The site on the bacterial protein HicA posed an awkward chemical problem. Its strands and adjoining loops offered exposed backbone and a few small hydrophobic side chains, set among carboxylates and arginines. Such charged groups are well solvated, and a binder that covers them must replace the hydrogen bonds they lose to water.

The target sequence was: MNNKHRKALATVFTDPVSGTVEWTAIEKLLIAADAEVVEGNGSRVRFVKDDEVETFHRPHPAKEAKRYQVRAARAFLERIGVRP

The starting binder was a nanobody of 125 residues: EVQLVESGGGLVQPGGSLTLSCAASGFTFSDRAVAWYRQAPGKKRELVAGIAYDGGTYYMDSVKGRFTISRDNAKNSVYLQMNSLRAEDTAVYYCATLNERLLSNRFTAAAFDLWGQGTLVTVSS

The two are predicted to dock like this:
């Protein structure tokens, strides 16, 4: 996990929930946390680690993750034992 | 109705061979990731072998050199050739796949959404 991943992790765990973090930073963070990626149709993507699964739709055309996606990423990271 | 049907299990002596088959019904395997898992009584289900989206194959250490996973798209089936069988290979063997593309070679069980009912392999004198 590099400095960009650590910054994204800190941002994901910031309150109030960030509205400016880019989705690609979250996706790279989840991969760096050892989640396996399953590509769905269109924008659908799943992240899998241990017995945990989280499903997202990549934002388009915006680059920023929606706040509910940031909350979902935080919750998934907590379930797999990853904290800032 | 989509399903996976395993076959080819049975009783075999140590050192013997079996070929397990996993036939897809109601859909086409194509290049989907497929994994073979096994579960012995009282033990956790464990990954035995996998064939990835890109065709790469993976084996658990204890079966390398003895087992071979292969795909035959013309028959819509995946096979596990098991040679030099040992008592510790006794288990129910399951095949599993998913409709979406798995992008890594971990074959994490939670990623698979379609499982067969299993076929019993017993290795005994």
């Amino acid at each position: 996990m590099n400095n960009k991943h650590r910054k994204a992790l800190a941002t994901v765990f910031t309150d109030p929930v960030s509205g400016t973090v880019e989705w690609t930073a979250i996706e790279k963070l989840l991969i760096a946390a050892d989640a396996e990626v399953v590509e769905g149709n269109g924008s659908r993507v799943r992240f899998v680690k241990d017995d945990e699964v989280e499903t997202f739709h990549r934002p388009h055309p915006a680059k920023e993750a929606k706040r509910y996606q940031v909350r979902a990423a935080r919750a998934f990271l907590e379930r797999i034992g990853v904290r800032p | 109705e989509v399903q996976l049907v395993e076959s080819g299990g049975g009783l075999v002596q140590p050192g013997g061979s079996l070929t397990l088959s996993c036939a897809a019904s109601g859909f086409t395997f194509s290049d989907r990731a497929v994994a073979w898992y096994r579960q012995a009584p009282g033990k956790k289900r464990e990954l035995v072998a996998g064939i990835a989206y890109d065709g790469g194959t993976y084996y658990m250490d204890s079966v390398k050199g003895r087992f071979t996973i292969s795909r035959d798209n013309a028959k819509n089936s995946v096979y596990l050739q098991m040679n030099s069988l040992r008592a510790e290979d006794t288990a129910v063997y399951y095949c599993a796949t998913l409709n979406e593309r798995l992008l890594s070679n971990r074959f994490t069980a939670a990623a698979f959404d379609l499982w067969g009912q299993g076929t019993l392999v017993t290795v005994s004198s």

All structures and outcomes described here were predicted by computer, and none was measured. Numbering runs sequentially along each chain and follows no antibody scheme. The nanobody met HicA through its CDR3 loop; the residues named here from 98 upward belong to that loop, and those with lower numbers to the target. Each design was made from the best one so far, called the parent.

The first design combined N99F and T108N. N99 had no steady target contact, while T108 lay against the target's V48 and hydrogen-bonded to E36 through both backbone and side chain. Relative to the starting nanobody, this design was predicted to bind better, and it became the parent. N108 kept the packing and the backbone bond but lost the side-chain bond, F99 found no steady partner, and the binder's D113 gained a salt bridge to the target's R46. That bridge may have contributed, although neither change could be credited alone.

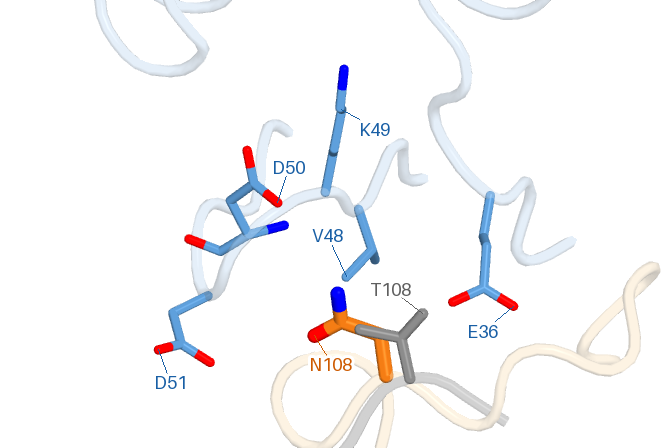
T108N is shown near target E36, V48 and D50, with the old side chain gray, the new one orange and target residues blue. Only one of the repeated predictions is pictured each time, with dashes for its possible hydrogen bonds; the text counts only contacts that most of the models share.

N108D altered the asparagine that rested on the target's V48 and bonded through its backbone to E36. With this change, the predicted association deteriorated sharply, and no reliable binding arrangement emerged. Aspartate has nearly the shape of asparagine, so the likely cause was the exchange of a hydrogen-bond donor for a negative charge near the target's E36, D50 and D51.

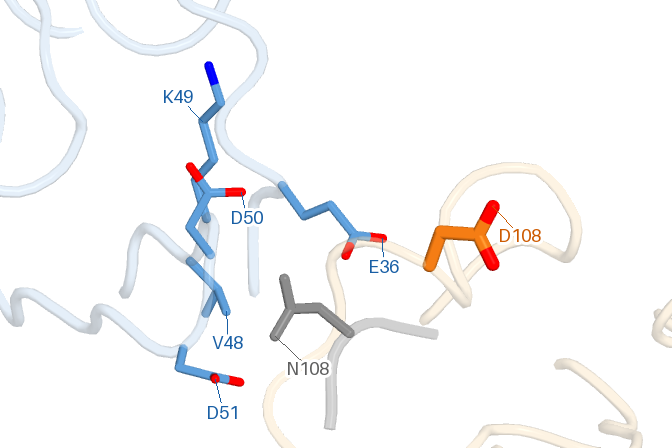
N108D is laid onto the parent's pose beside target E36, V48, D50 and D51.

R106K and F107L were made together. R106 lay along the target's D34 and E36, forming a salt bridge with D34 and a hydrogen bond to its backbone, and the backbones of both binder residues bonded to E36. In sum, the pair was a large predicted setback. The binder could not be placed with confidence, and the effects of losing the guanidinium group and the aromatic ring could not be separated.

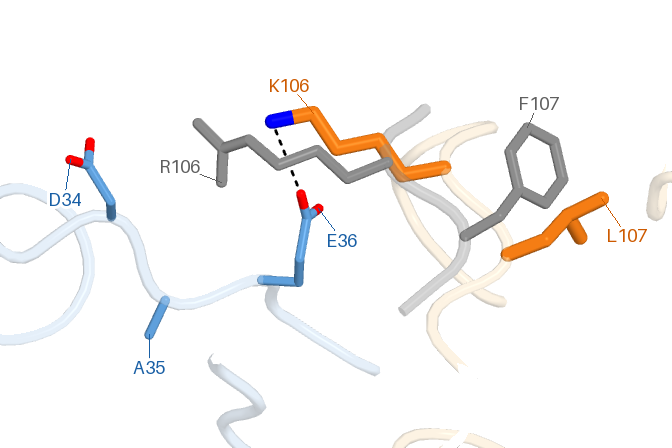
R106K and F107L are shown with target D34, A35 and E36.

The next design paired L102G with N108Q. L102 had touched the target's E36, and N108 both E36 and V48. The changes seemed to diminish predicted affinity greatly, leaving the complex poorly defined. Glycine removes a packing surface and loosens the backbone, while glutamine pushes the amide farther out; either might have unsettled the loop.

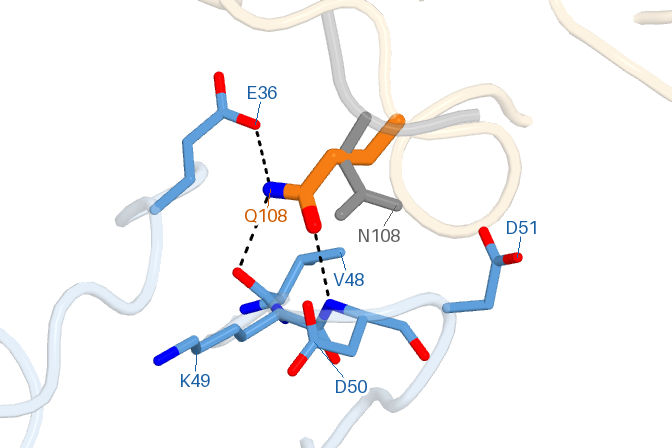
N108Q is shown with target E36, V48 and D50.

R106Y and A110G replaced the arginine that engaged the target's D34 and E36 and the alanine that touched D51. Carrying both, the binder was expected to attach far less firmly, and its position was uncertain. Tyrosine offers no positive charge to this acidic patch, although added flexibility from glycine could also have been responsible.

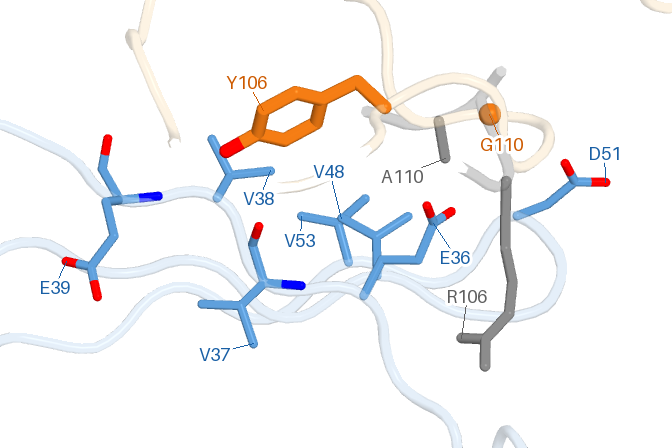
R106Y and A110G are laid onto the parent's pose near target E36, V48 and D51.

R106K and A110K changed the same two residues, the partners of the target's D34, E36 and D51. The modelled complex appeared about as stable as that of the parent, which was retained. K106 kept the salt bridge to D34 and the contacts with E36, and K110 lay against D51. The binder's N108 gained a hydrogen bond to the backbone of D50, while A111 lost contact with V48. Lysine could therefore serve at 106 in this setting. This cast suspicion on F107L in the earlier pair, unless K110 was compensating for a loss.

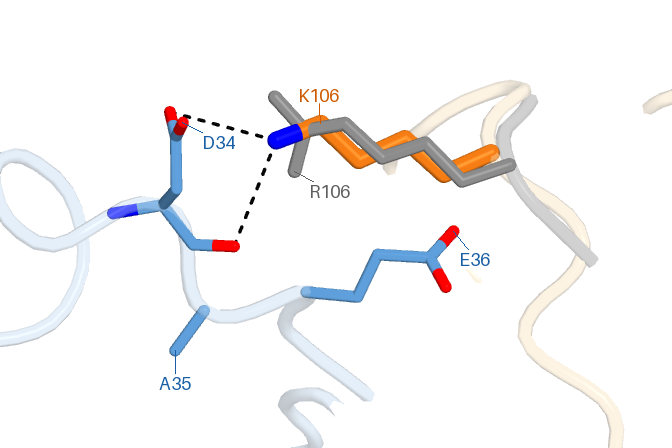
R106K is shown with target D34, A35 and E36.

R106P changed only the arginine, whose side chain held the target's D34 and whose backbone bonded to E36. Relative to the parent, this design was predicted to bind far worse, and it had no dependable pose. Proline has neither a charge nor a backbone NH, so it plausibly removed both interactions at once.

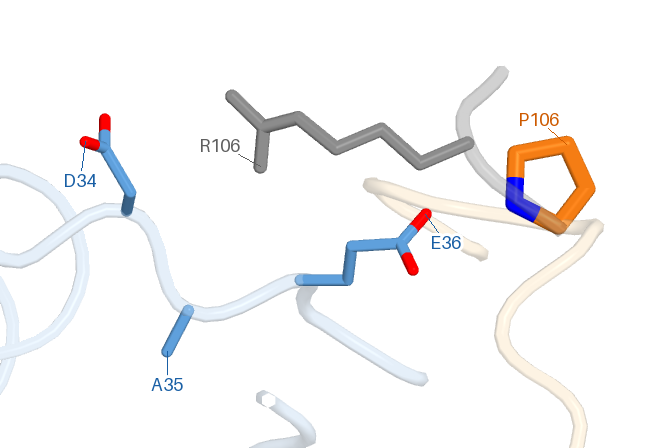
R106P is laid onto the parent's pose beside target D34, A35 and E36.

L102V and N108S shortened two side chains that rested on the target's E36 and V48, respectively. With these changes, the computed association seemed to deteriorate severely. No contacts could be assigned with confidence. The shorter groups may have failed to reach their partners, but neither was tested alone.

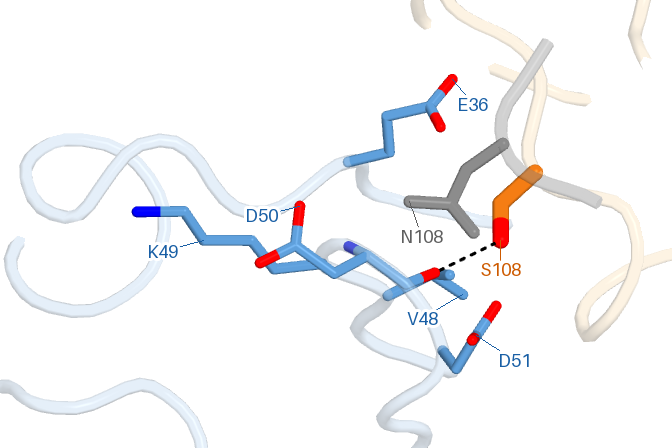
N108S is shown with target E36, V48 and D50.

L98R and L102I replaced the leucines lying against the target's V38 and E36. The predicted result was a major setback, with no settled binding geometry. Arginine brought a charge to a hydrophobic contact, and isoleucine moved a branch closer to the backbone. Either could have spoiled the fit.

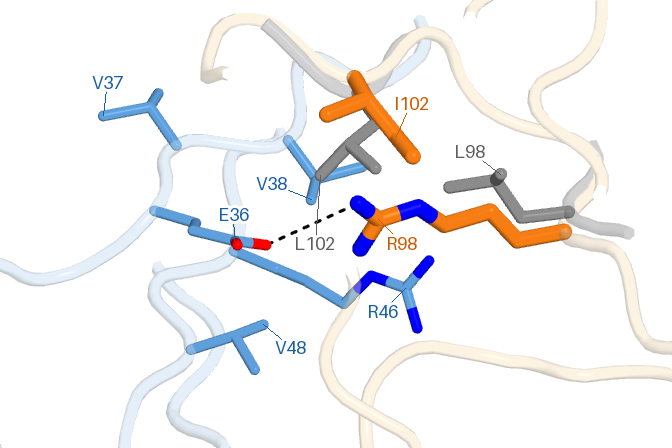
L98R and L102I are shown with target E36, V38 and R46.

L102E was a single change to the leucine that covered the target's E36. It seemed to diminish predicted affinity steeply, and the binder had no convincing placement. A carboxylate beside E36 would be expected to repel it, and the loss of leucine's nonpolar shape may have added to the cost.

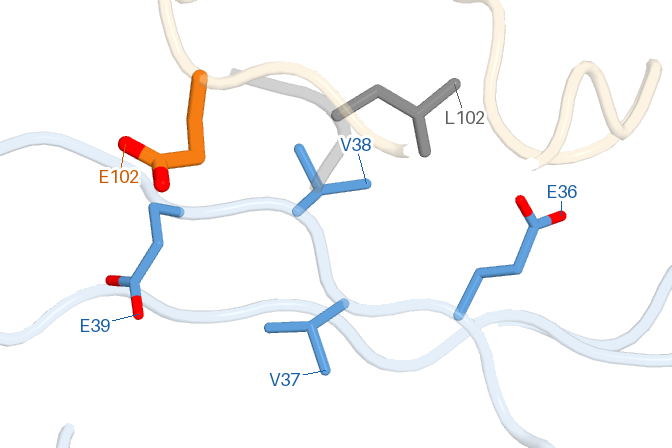
L102E is laid onto the parent's pose along target E36 to E39.

L98F enlarged the residue in contact with the target's V38. Carrying it, the binder was predicted to attach much less firmly, and no trustworthy complex resulted. Because phenylalanine is also hydrophobic, this position probably required a particular size and shape as well as a nonpolar surface.

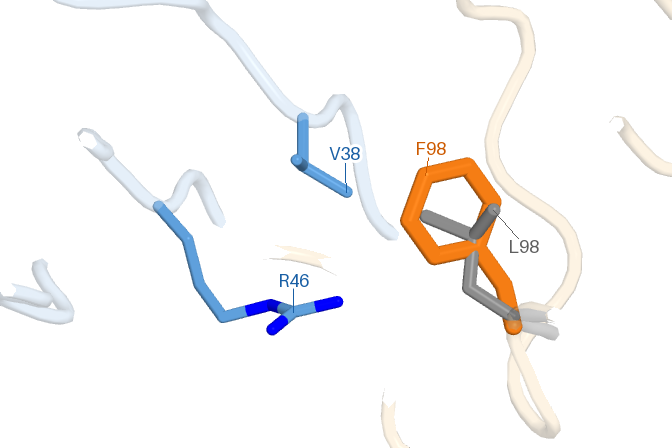
L98F is laid onto the parent's pose beside target V38 and R46.

R106T put a short polar residue in place of the arginine that spanned the target's D34 and E36. The modelled complex appeared far less stable than the parent's, and its geometry was unresolved. Threonine retains a backbone NH, so that group alone was apparently insufficient. Taken together, the variants at 106 suggested a need for a long, positively charged side chain.

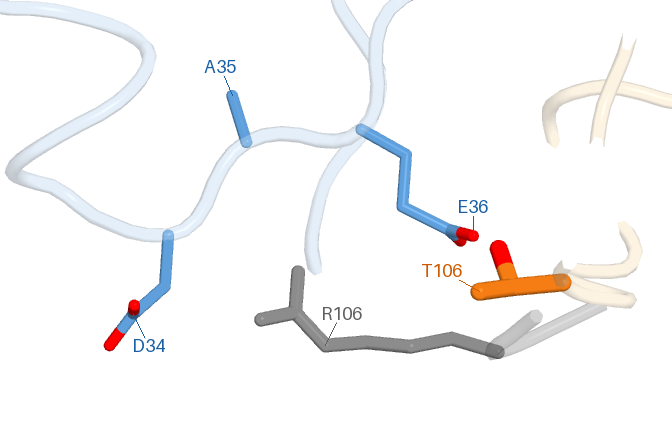
R106T is laid onto the parent's pose beside target D34, A35 and E36.

S104T added a methyl group to a serine that hydrogen-bonded to the target's E36. Relative to the parent, this design was expected to bind far better, and it was carried forward. T104 kept the bond to E36, packed against V37 and hydrogen-bonded to the V37 backbone. Nearby, the backbone of the binder's N105 gained a bond to E36, and R106 reached the backbones of the target's I31 and A35, although A110 lost its packing against D51. Threonine preserves the hydroxyl while restricting local motion, so it may have both filled a small space and steadied the neighboring residues.

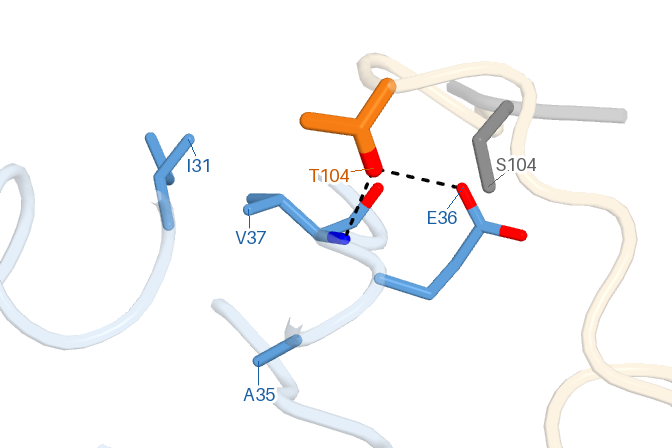
S104T is shown with target I31, A35, E36 and V37.

N108K and A111D were introduced into this new parent. Both original residues touched the target's V48; N108 also bonded to E36 and the D50 backbone, and the backbone of A111 bonded to R46. With the pair, the predicted association deteriorated greatly, and no clear pose remained. Charged groups were probably poor company for V48, though the share of each change was unknown.

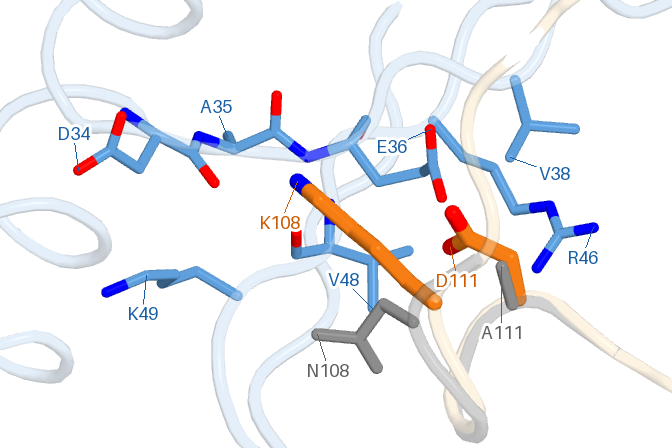
N108K and A111D are laid onto the parent's pose near target E36, R46 and V48.

T104K replaced the threonine that engaged the target's E36 and V37. The prediction amounted to a severe setback, without a credible bound structure. Although lysine complements the charge of E36, it lacks the short-reaching hydroxyl shared by serine and threonine, which seemed to matter more here.

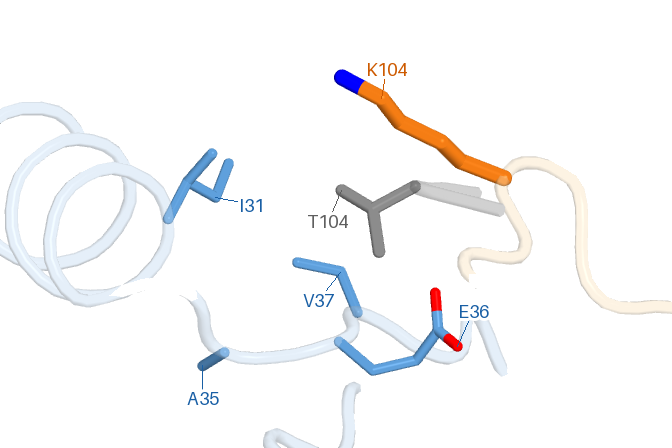
T104K is laid onto the parent's pose beside target I31, A35, E36 and V37.

R101S was combined with N108I. R101 had paired backbone to backbone with the target's E39, while N108 contacted E36, V48 and D50. The changes seemed to reduce computed affinity drastically, and the interface could not be defined. Isoleucine cannot make the side-chain bond to D50, which offered one explanation. Serine could in principle keep the backbone pairing, so the contacts did not explain any cost of R101S.

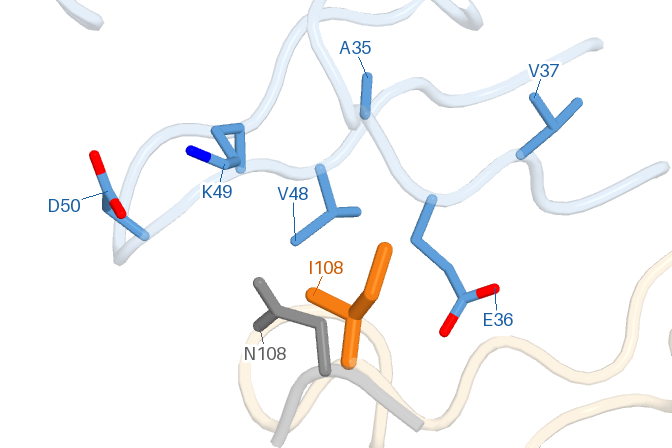
N108I is laid onto the parent's pose near target E36, V48 and D50.

A111L enlarged the alanine that sat against the target's V48 and bonded through its backbone to R46. Carrying leucine, the binder was expected to attach far more weakly, and it found no well-defined position. The space beside V48 probably had room for little more than a methyl group, which was also consistent with the design containing A111D.

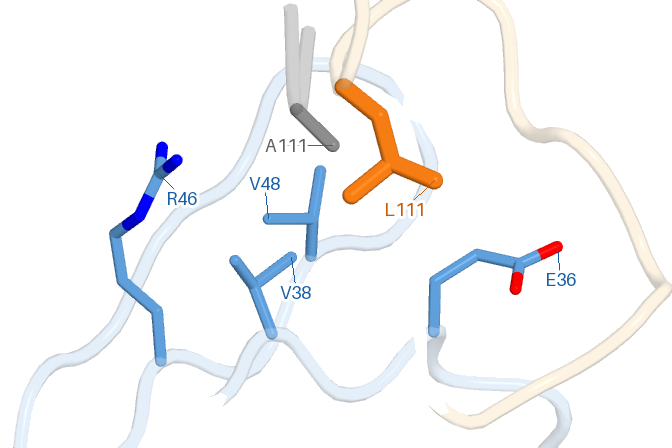
A111L is shown with target E36, V38, R46 and V48.

L103I altered a leucine that lay across the target's V37 and E39 and paired its backbone with that of V37. With isoleucine, the modelled complex appeared more stable than the parent's, and the change was kept. I103 made the same contacts, so these did not explain the gain. Residues branched at the beta carbon favor extended backbones, and this preference may have supported pairing with the target strand.

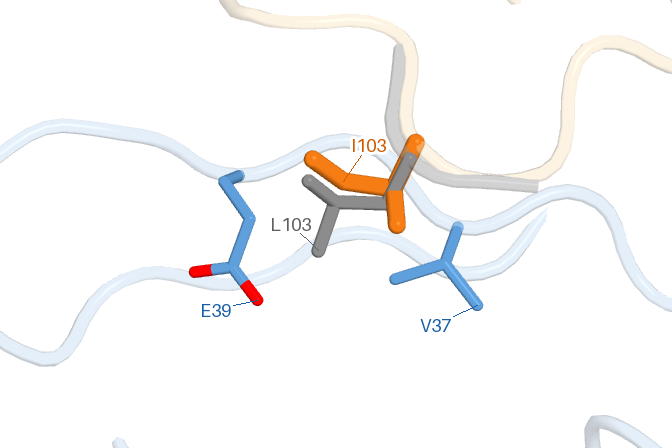
L103I is shown with target V37 and E39.

A110I enlarged an alanine that by then only grazed the target's R46, V48, D50, D51 and V53. Relative to the parent, this design was predicted to bind worse, and it was set aside. I110 packed against V48, and the binder's T104 gained contact with the target's I31. The added contacts did not account for the decline, though a bulky nonpolar group near D50 and D51 might have hindered their solvation.

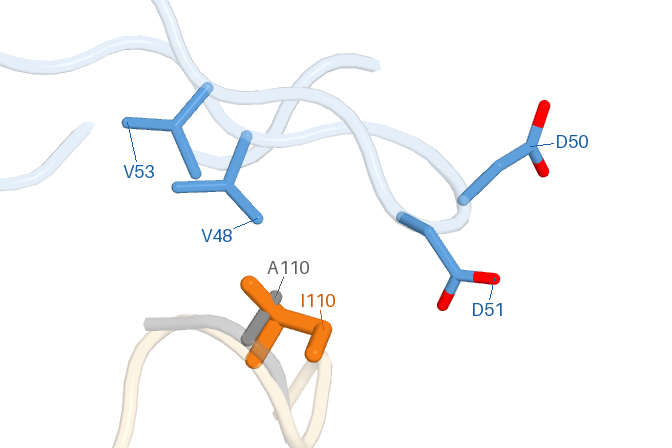
A110I is shown with target V48, D50, D51 and V53.

The best design overall carried N99F, L103I, S104T and T108N. It was predicted to bind far better than the starting nanobody, and its interface was modelled with confidence.

Its sequence was: EVQLVESGGGLVQPGGSLTLSCAASGFTFSDRAVAWYRQAPGKKRELVAGIAYDGGTYYMDSVKGRFTISRDNAKNSVYLQMNSLRAEDTAVYYCATLFERLITNRFNAAAFDLWGQGTLVTVSS

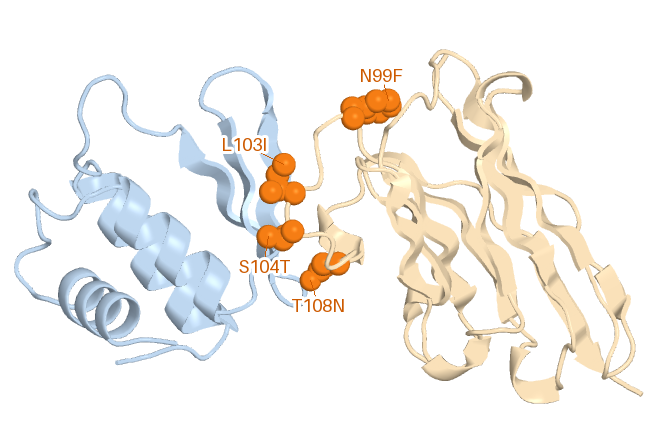
The final complex is shown with the target pale blue, the binder pale orange and the side chains changed by N99F, L103I, S104T and T108N as orange spheres.

The predictions favored a CDR3 that paired its backbone with the target's V37 and E39, through positions 103 and 101, and surrounded E36 with hydrogen bonds from the side chain of 104 and the backbone of 105 to 108. Isoleucine at 103 and threonine at 104, both beta-branched, gave the gains that could be traced to single changes. Position 106 called for a long cation near the target's D34: arginine, or lysine when accompanied by A110K. Asparagine served at 108, between the target's V48 and D50, although its benefit was never separated from that of F99.

Around this core, the favored binder kept leucines at 98 and 102, phenylalanine at 107 and alanines at 110 and 111, with E100 bridging to the target's R44 and R46 and D113 to R46. The predictions argued against acidic residues at 102 or 108, loss of the positive charge at 106, lysine in place of the hydroxyl-bearing residue at 104, and extra hydrophobic bulk at 98, 110 or 111.